Engineer: The target is the ribonuclease P protein component from Actinomycetota: MTRANGVQVQSRDVQRVFDEGRPVHGRRVVVFLASGTGAAAFVAGRKVGNAVTRNRARRILRAAWLEVAPGIGNGHDAVLVAREAIRGAKTQDLVAEMTQLLRGEITHP
The starting binder is a nanobody, numbered sequentially along its chain: QVQLQESGGGLVQAGGSLRLSCAVSGITISTADVYWYRQAPGKQRELVAIIFRDDYDYYADSAKGRFTISRDNTKNTVYLQMDNLKPEDTAVYYCNARRGSGSYWGQGTQVTVSS

Here is the predicted structure of the unmutated complex.
């Protein structure tokens, strides 16, 4: 979930999540979670592909996170790092993967 | 006992290059994620780069295009190649290895870039 007030995630906020968060390694994504206010950042490095491919990866991560994040609540900040295997994946593949990776963090109605 | 030792720091002129090493004992780095951080005097510690256990990497904006992280599993060592160095890169550089719940730090190596 991106911040509701439109404030961009600063590089200090991303670093804090890397510093304090524990990575959860998935096939297509690494998820870092730290205590926070519901901010998220979506990262794709050069091994994901060219700029077009990286932008698509970030978009897929964002879309999937928006679907998963309400179940976690807004007490966390997250950094989601795309892995190479995200190439060719769809948003629903990432929703399923994130749901599985984060089972212990999800609260259900 | 897990130990990390950074080396390769020193004094270099702007535009120059250095390669830092993080030699690790007590764990096999092929199963760890290894981070490079730096800290300049009076500033907060700053993440520079990560190499994940499957050799996937991440670079902070300040490092993109100039720094390259790599791993040599046969020497159990992670490297940070730093090219086109600038005075603002002056800092103590630390490596940090994470495996499971364990987080292990080196003592740091000083990099000083003169104008």
């Amino acid at each position: 979930m991106t911040r509701a007030n439109g404030v961009q995630v600063q590089s200090r906020d991303v670093q804090r999540v890397f510093d304090e968060g524990r990575p959860v390694h998935g096939r297509r994504v690494v998820v870092f979670l730290a205590s926070g206010t519901g901010a998220a950042a979506f990262v794709a490095g050069r091994k994901v592909g060219n700029a077009v491919t990286r932008n698509r990866a970030r978009r897929i991560l964002r879309a999937a996170w928006l679907e998963v994040a309400p179940g976690i609540g807004n007490g966390h900040d997250a950094v989601l790092v795309a892995r190479e295997a995200i190439r060719g994946a769809k948003t629903q593949d990432l929703v399923a993967e994130m749901t599985q990776l984060l089972r212990g963090e999800i609260t259900h109605p | 006992q897990v130990q990390l030792q950074e080396s390769g720091g020193g004094l270099v002129q702007a535009g120059g290059s250095l390669r830092l090493s993080c030699a690790v004992s007590g764990i096999t780095i092929s199963t760890a994620d290894v981070y490079w951080y730096r800290q300049a005097p009076g500033k907060q510690r700053e993440l520079v780069a990560i190499i994940f256990r499957d050799d996937y990497d991440y670079y902070a904006d300040s490092a993109k295009g100039r720094f390259t992280i790599s791993r040599d599993n046969t020497k159990n060592t992670v490297y940070l190649q730093m090219d086109n160095l600038k005075p603002e890169d002056t800092a103590v550089y630390y490596c940090n290895a994470r495996r499971g719940s364990g987080s292990y730090w080196g003592q740091g190596t000083q990099v000083t870039v003169s104008s």
Where does it sit?

Analyst: Its CDR2 covers the target's F18, V30, F32 and V43 and reaches the basic K47 and R83. Its framework meets the target's helical Q15 and D19, and CDR1 touches the target's H25. All structures and binding effects here are computed, not measured, and may be mistaken.

Engineer: Take Y56N+R98L+G100P. In CDR2, Y56 packs on the target's K47, A82 and R83 and hydrogen-bonds to the A82 backbone. In CDR3, R98 bonds to the target's F18 backbone, while G100 has no steady contact. Improvement or regression?

Analyst: A predicted improvement, making this the current lead. N56 keeps the target's K47 and A82, L98 packs on its P23, and P100 has no steady partner. The binder's R53 also gains a hydrogen bond to the target's H25. The substitutions arrive together, so none can take the credit.

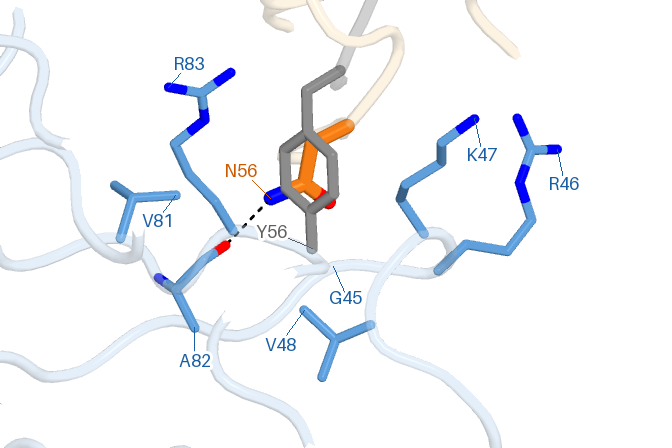
Y56N beside the target's K47, A82 and R83, with the old side chain gray, the new one orange and target residues blue. Throughout, dashed lines are the polar contacts of just the one model drawn; the text follows the consensus of the predictions, so the two can differ.

Engineer: The binder's D54, in CDR2, packs on and forms a salt bridge with the target's R83. Is D54G likely to gain or lose affinity?

Analyst: Likely to gain, and it becomes the current lead. G54 only grazes the target's R83, but the binder's N56 now packs there instead of on K47. Glycine may let the loop settle in a way that outweighs the lost salt bridge.

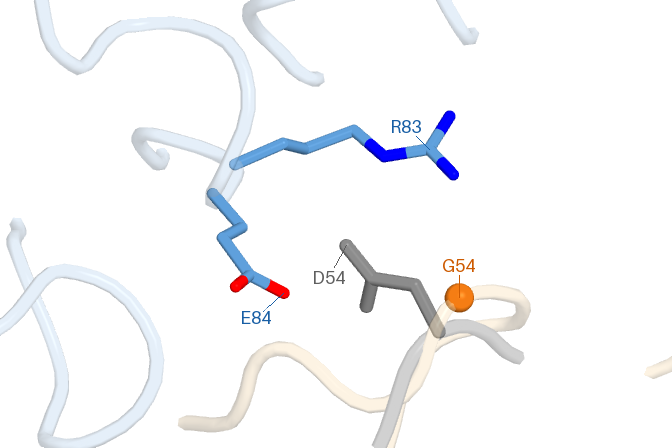
D54G with the target's R83 and E84.

Engineer: Next door, the binder's R53 stacks against and hydrogen-bonds to the target's H25. Does R53H bring stronger binding?

Analyst: No, predicted binding weakens sharply, and no reliable pose emerges. Histidine may be too short to supply arginine's combination of packing and hydrogen bonding.

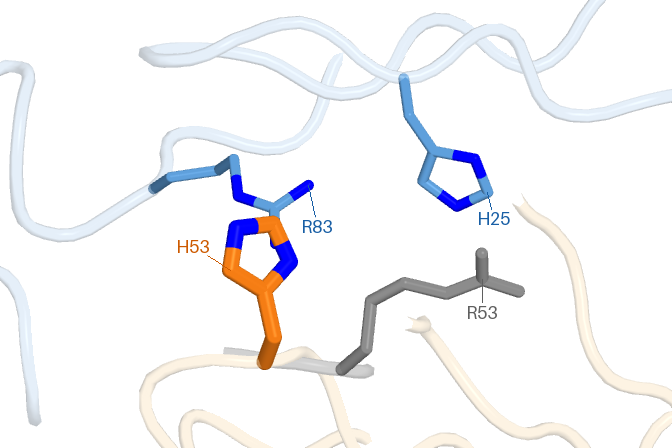
R53H with the target's H25 and R83.

Engineer: Consider I50K+R53L+Y58W, all in CDR2. I50 rests on the target's F18, R53 engages its H25, and Y58 covers its V14, F18 and V43. Is this variant a poorer binder?

Analyst: Yes, far poorer in the prediction, with no dependable placement. Lysine brings charge to a hydrophobic patch, leucine cannot hydrogen-bond through its side chain, and tryptophan adds bulk. Any of these could be responsible.

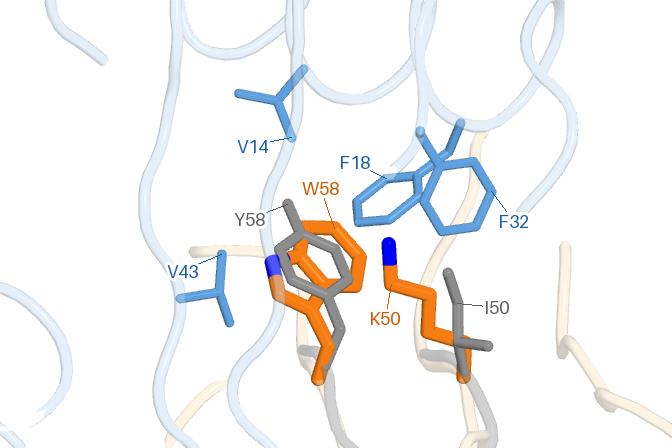
Y58W and I50K overlaid on the lead's pose, with the target's V14, F18, F32 and V43.

Engineer: The binder's D57, in CDR2, only brushes the target's G45, R46 and V81. Is D57G a step forward or back?

Analyst: A large predicted regression, leaving the pose uncertain. Such light contacts don't explain it. Perhaps the negative charge near the target's R46 matters, or glycine loosens this part of the loop.

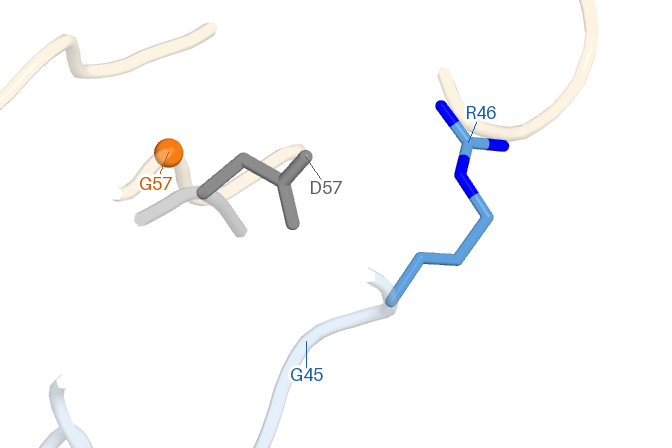
D57G with the target's G45 and R46.

Engineer: In CDR3, the binder's L98 leans on the target's P23. Should L98N gain or lose affinity?

Analyst: It is expected to lose a great deal, and the binder has no well-defined position. A short polar amide probably gives up the proline packing without reaching another partner.

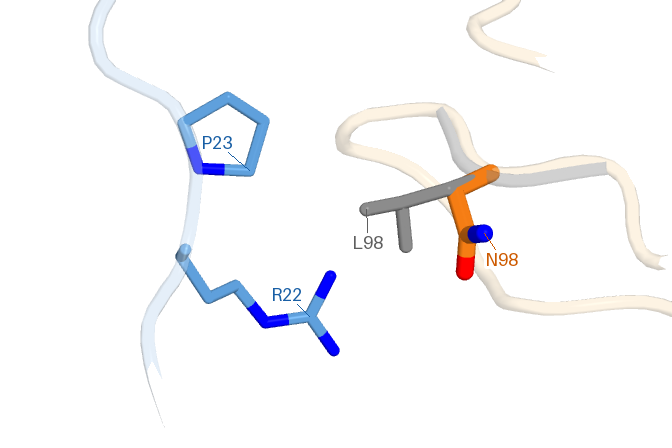
L98N overlaid on the lead's pose, with the target's R22 and P23.

Engineer: Does L98Q, replacing the same leucine against the target's P23, strengthen binding?

Analyst: No, modelled binding is much weaker, again without a trustworthy pose. An extra methylene apparently doesn't make a neutral amide a substitute for leucine.

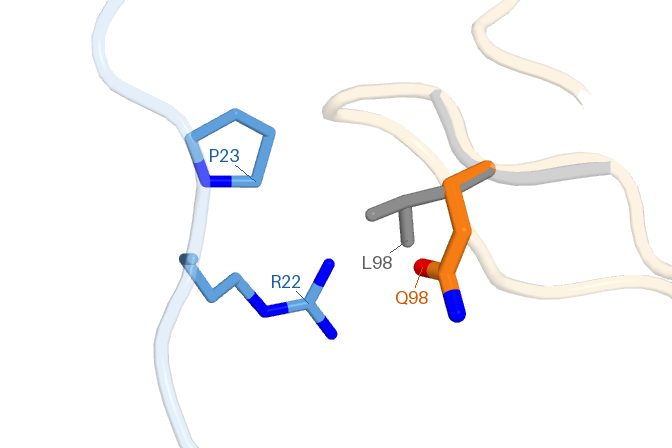
L98Q overlaid on the lead's pose, with the target's R22 and P23.

Engineer: The binder's G54 has just a glancing contact with the target's R83. Is G54N a poorer binder?

Analyst: Yes, it is predicted to be much poorer, and its placement is unresolved. Both aspartate and asparagine fare worse than glycine here, suggesting that the turn benefits from glycine's backbone freedom or small size.

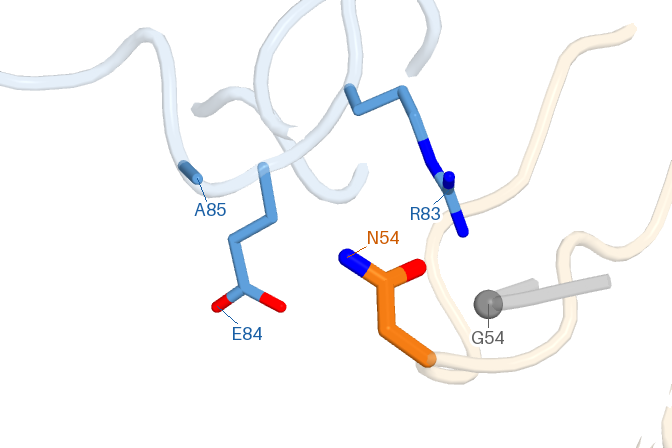
G54N with the target's R83, E84 and A85.

Engineer: L98R swaps the binder's leucine on the target's P23 for the starting residue. Improvement or regression?

Analyst: A computed improvement, and the new current lead. R98 recovers its hydrogen bond to the target's F18 backbone, and the binder's D61 gains one to the target's S11. Arginine's long, charged side chain probably reaches a carbonyl that the amides serve poorly. This also suggests that the first variant's gain came from Y56N, G100P or both.

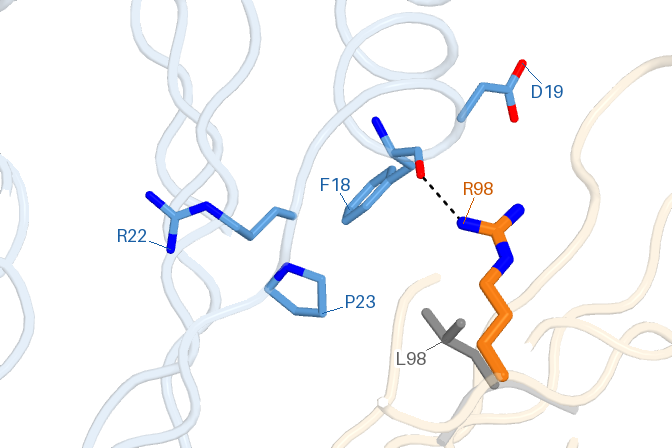
L98R with the target's F18, D19, R22 and P23.

Engineer: What about R53Y, where the binder's arginine packs on and bonds to the target's H25? Does affinity rise or fall?

Analyst: It is predicted to fall steeply. Y53 still lies against the target's H25, but the hydrogen bond is gone. Packing alone seems insufficient here.

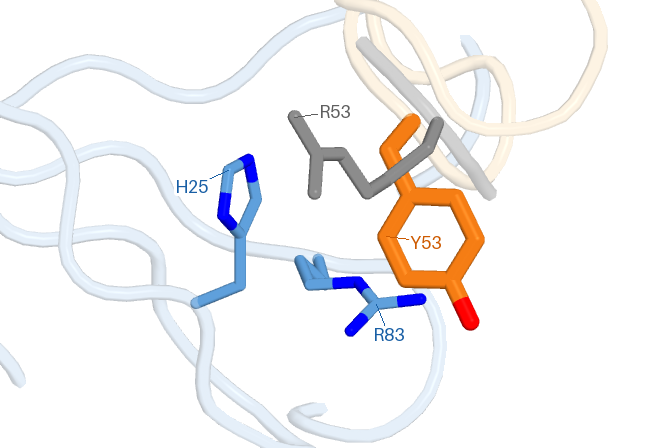
R53Y with the target's H25 and R83.

Engineer: In CDR1, the binder's Y35 lightly touches the target's F18 and F32. Does Y35K produce stronger binding?

Analyst: No, it is expected to bind far more weakly. K35 bonds to the target's F18 backbone, while the binder's R98 shifts from there to the target's G21 backbone. Lysine may compete with that arginine, and it puts a charge beside aromatic rings.

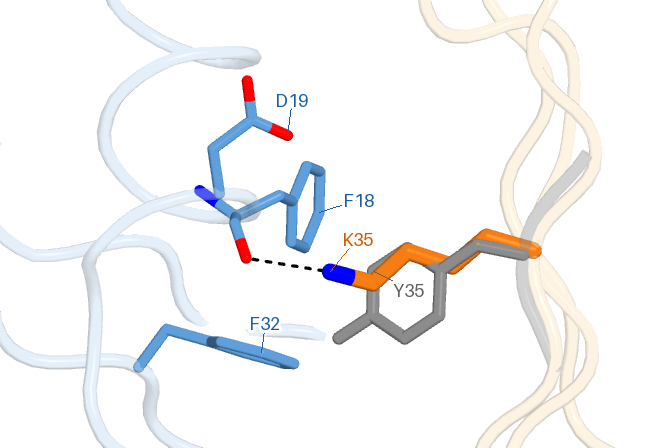
Y35K with the target's F18, D19 and F32.

Engineer: The binder's Y58 spans the target's V14, F18 and V43. Is Y58I a poorer binder?

Analyst: No, the prediction makes it about equivalent, so the current lead stays. I58 packs on the target's F18, V43 and V81. The binder's Q44 gains a hydrogen bond to the target's R12, while its N56 and D61 lose theirs. Hydrophobic coverage appears to matter more than having a ring.

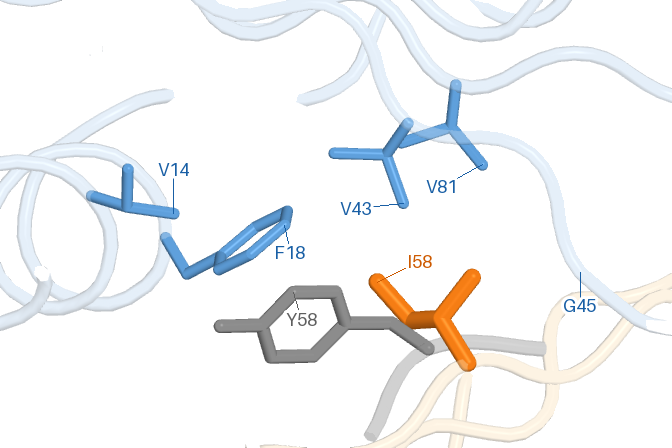
Y58I with the target's V14, F18, V43, G45 and V81.

Engineer: And Y58H, replacing that tyrosine over the target's V14, F18 and V43? Improvement or regression?

Analyst: A large regression in the model. H58 keeps only the target's F18, the pose shifts, and the binder's R53 loses its bond to the target's H25. Histidine is probably too polar for a patch that accepts tyrosine or isoleucine.

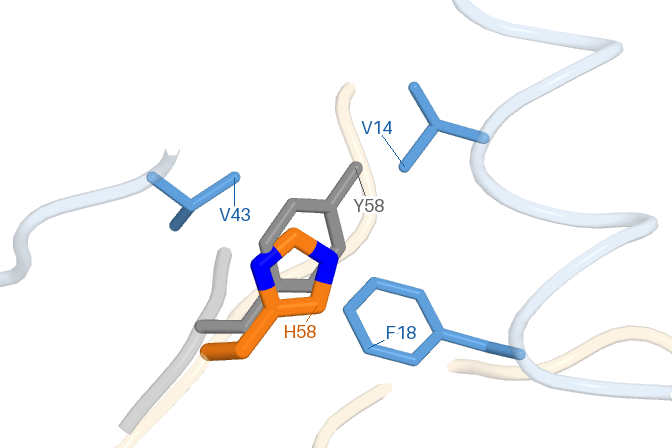
Y58H with the target's V14, F18 and V43.

Engineer: The binder's D57 now skims the target's G45, R46, K47 and V81. Is D57E likely to gain or lose affinity?

Analyst: Likely neither, so aspartate stays. E57 forms a salt bridge with the target's R46, without a clear predicted benefit. Either acid seems to suit this basic loop, and ordering a longer side chain may offset the new bridge.

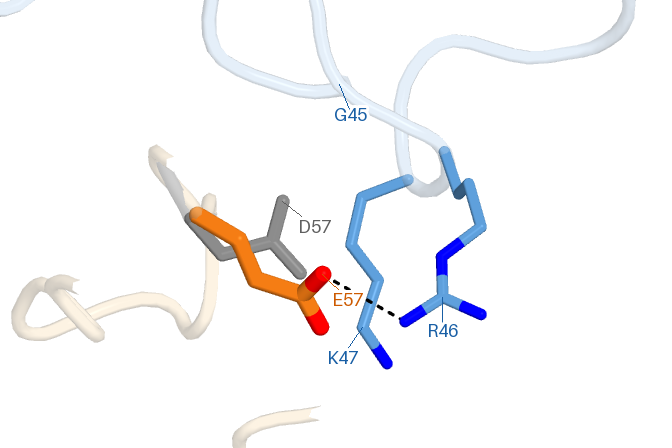
D57E with the target's G45, R46 and K47.

Engineer: The binder's N56 bonds to the target's A82 backbone and packs on its R83. Does N56D bring stronger binding?

Analyst: Yes, stronger binding is predicted, and this becomes the current lead. D56 keeps the packing, forms a salt bridge with the target's R83 and bonds to its E84 backbone. The binder's G54 and D55 engage the target's K47, and D57 bonds to its R46 backbone, though contacts with its V14 and S11 disappear. Adding negative charge with little change in shape plausibly draws CDR2 against these basic loops.

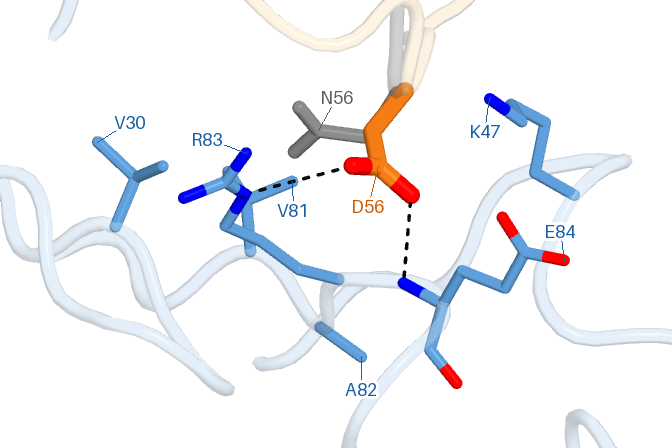
N56D with the target's K47, A82, R83 and E84.

Engineer: Consider R53H+D57N+Y59N in CDR2. R53 holds the target's H25 and R83 backbone. D57 and Y59 both pack on and hydrogen-bond to the target's R46, with D57 also making a salt bridge. Is this a poorer binder?

Analyst: Yes, it is predicted to be poorer. H53 keeps its packing and backbone bond but loses the hydrogen bond to the target's H25. N57 only grazes the target's G45 and R46, and N59 has no lasting contact. The loosened hold on R46 may contribute, but R53H is unfavorable alone, so the blame can't be divided.

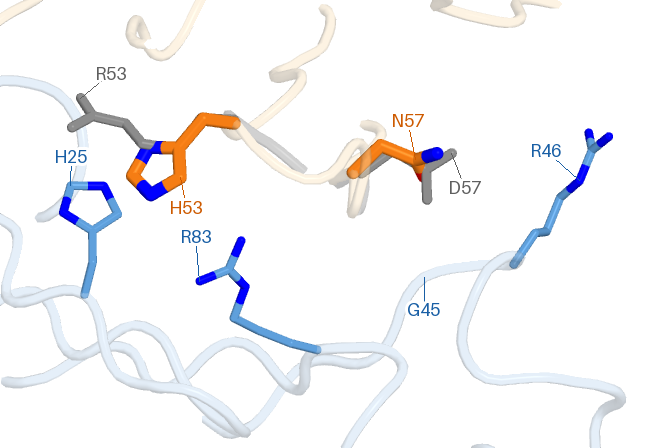
R53H and D57N with the target's H25, G45, R46 and R83.

Engineer: The binder's I50 packs against the target's F18. Is I50L an improvement or a regression?

Analyst: A predicted regression. L50 still meets the target's F18, so the contacts offer no explanation. Isoleucine's branching may fit the ring, or the binder's own strand, better.

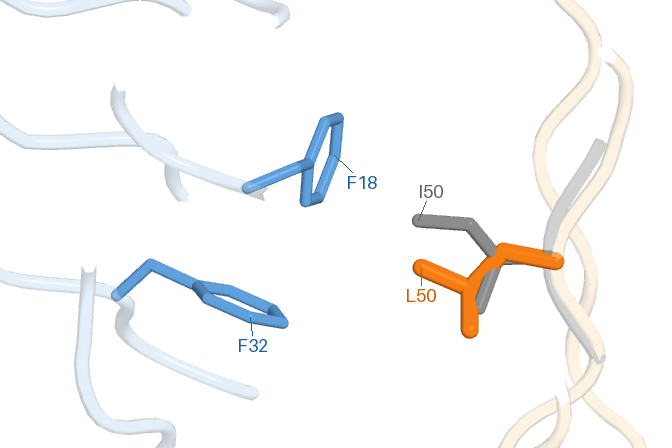
I50L with the target's F18 and F32.

Engineer: Which design comes out best overall?

Analyst: The N56D variant, which carries D54G+Y56D+G100P relative to the start, with R98 restored. It is predicted to bind far better than the starting nanobody, with a confidently modelled interface. Its sequence is: QVQLQESGGGLVQAGGSLRLSCAVSGITISTADVYWYRQAPGKQRELVAIIFRGDDDYYADSAKGRFTISRDNTKNTVYLQMDNLKPEDTAVYYCNARRPSGSYWGQGTQVTVSS

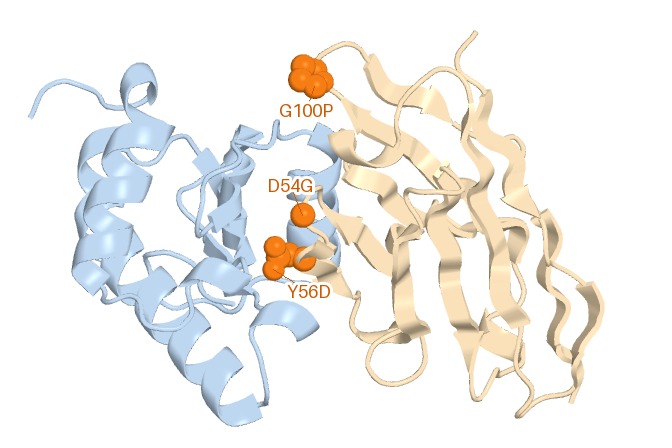
The final complex, with the target pale blue, the binder pale orange and side chains that differ from the start as orange spheres.

Engineer: What does this target want from a binder?

Analyst: The predictions favor a hydrophobic center with an acidic edge. The binder's I50, F52 and Y58 cover the target's F18, V30, F32, V43 and V81, with isoleucine also tolerated at 58. The binder's D56 pairs with the target's R83, and an acid at 57 faces the target's R46, alongside the binder's Y59. Glycine suits binder position 54.

They also favor arginine at binder positions 53 and 98, bonding to the target's H25 and F18 backbone respectively. The binder's D33 on the target's H25, and its framework Y37, R45 and L47 on the target's Q15–D19 helix, complete the interface, though no variant tests them.

On the binder, the predictions argue against replacing R53, and against lysine at 35, leucine at 50, asparagine at 54, glycine at 57, histidine at 58 and neutral amides at 98.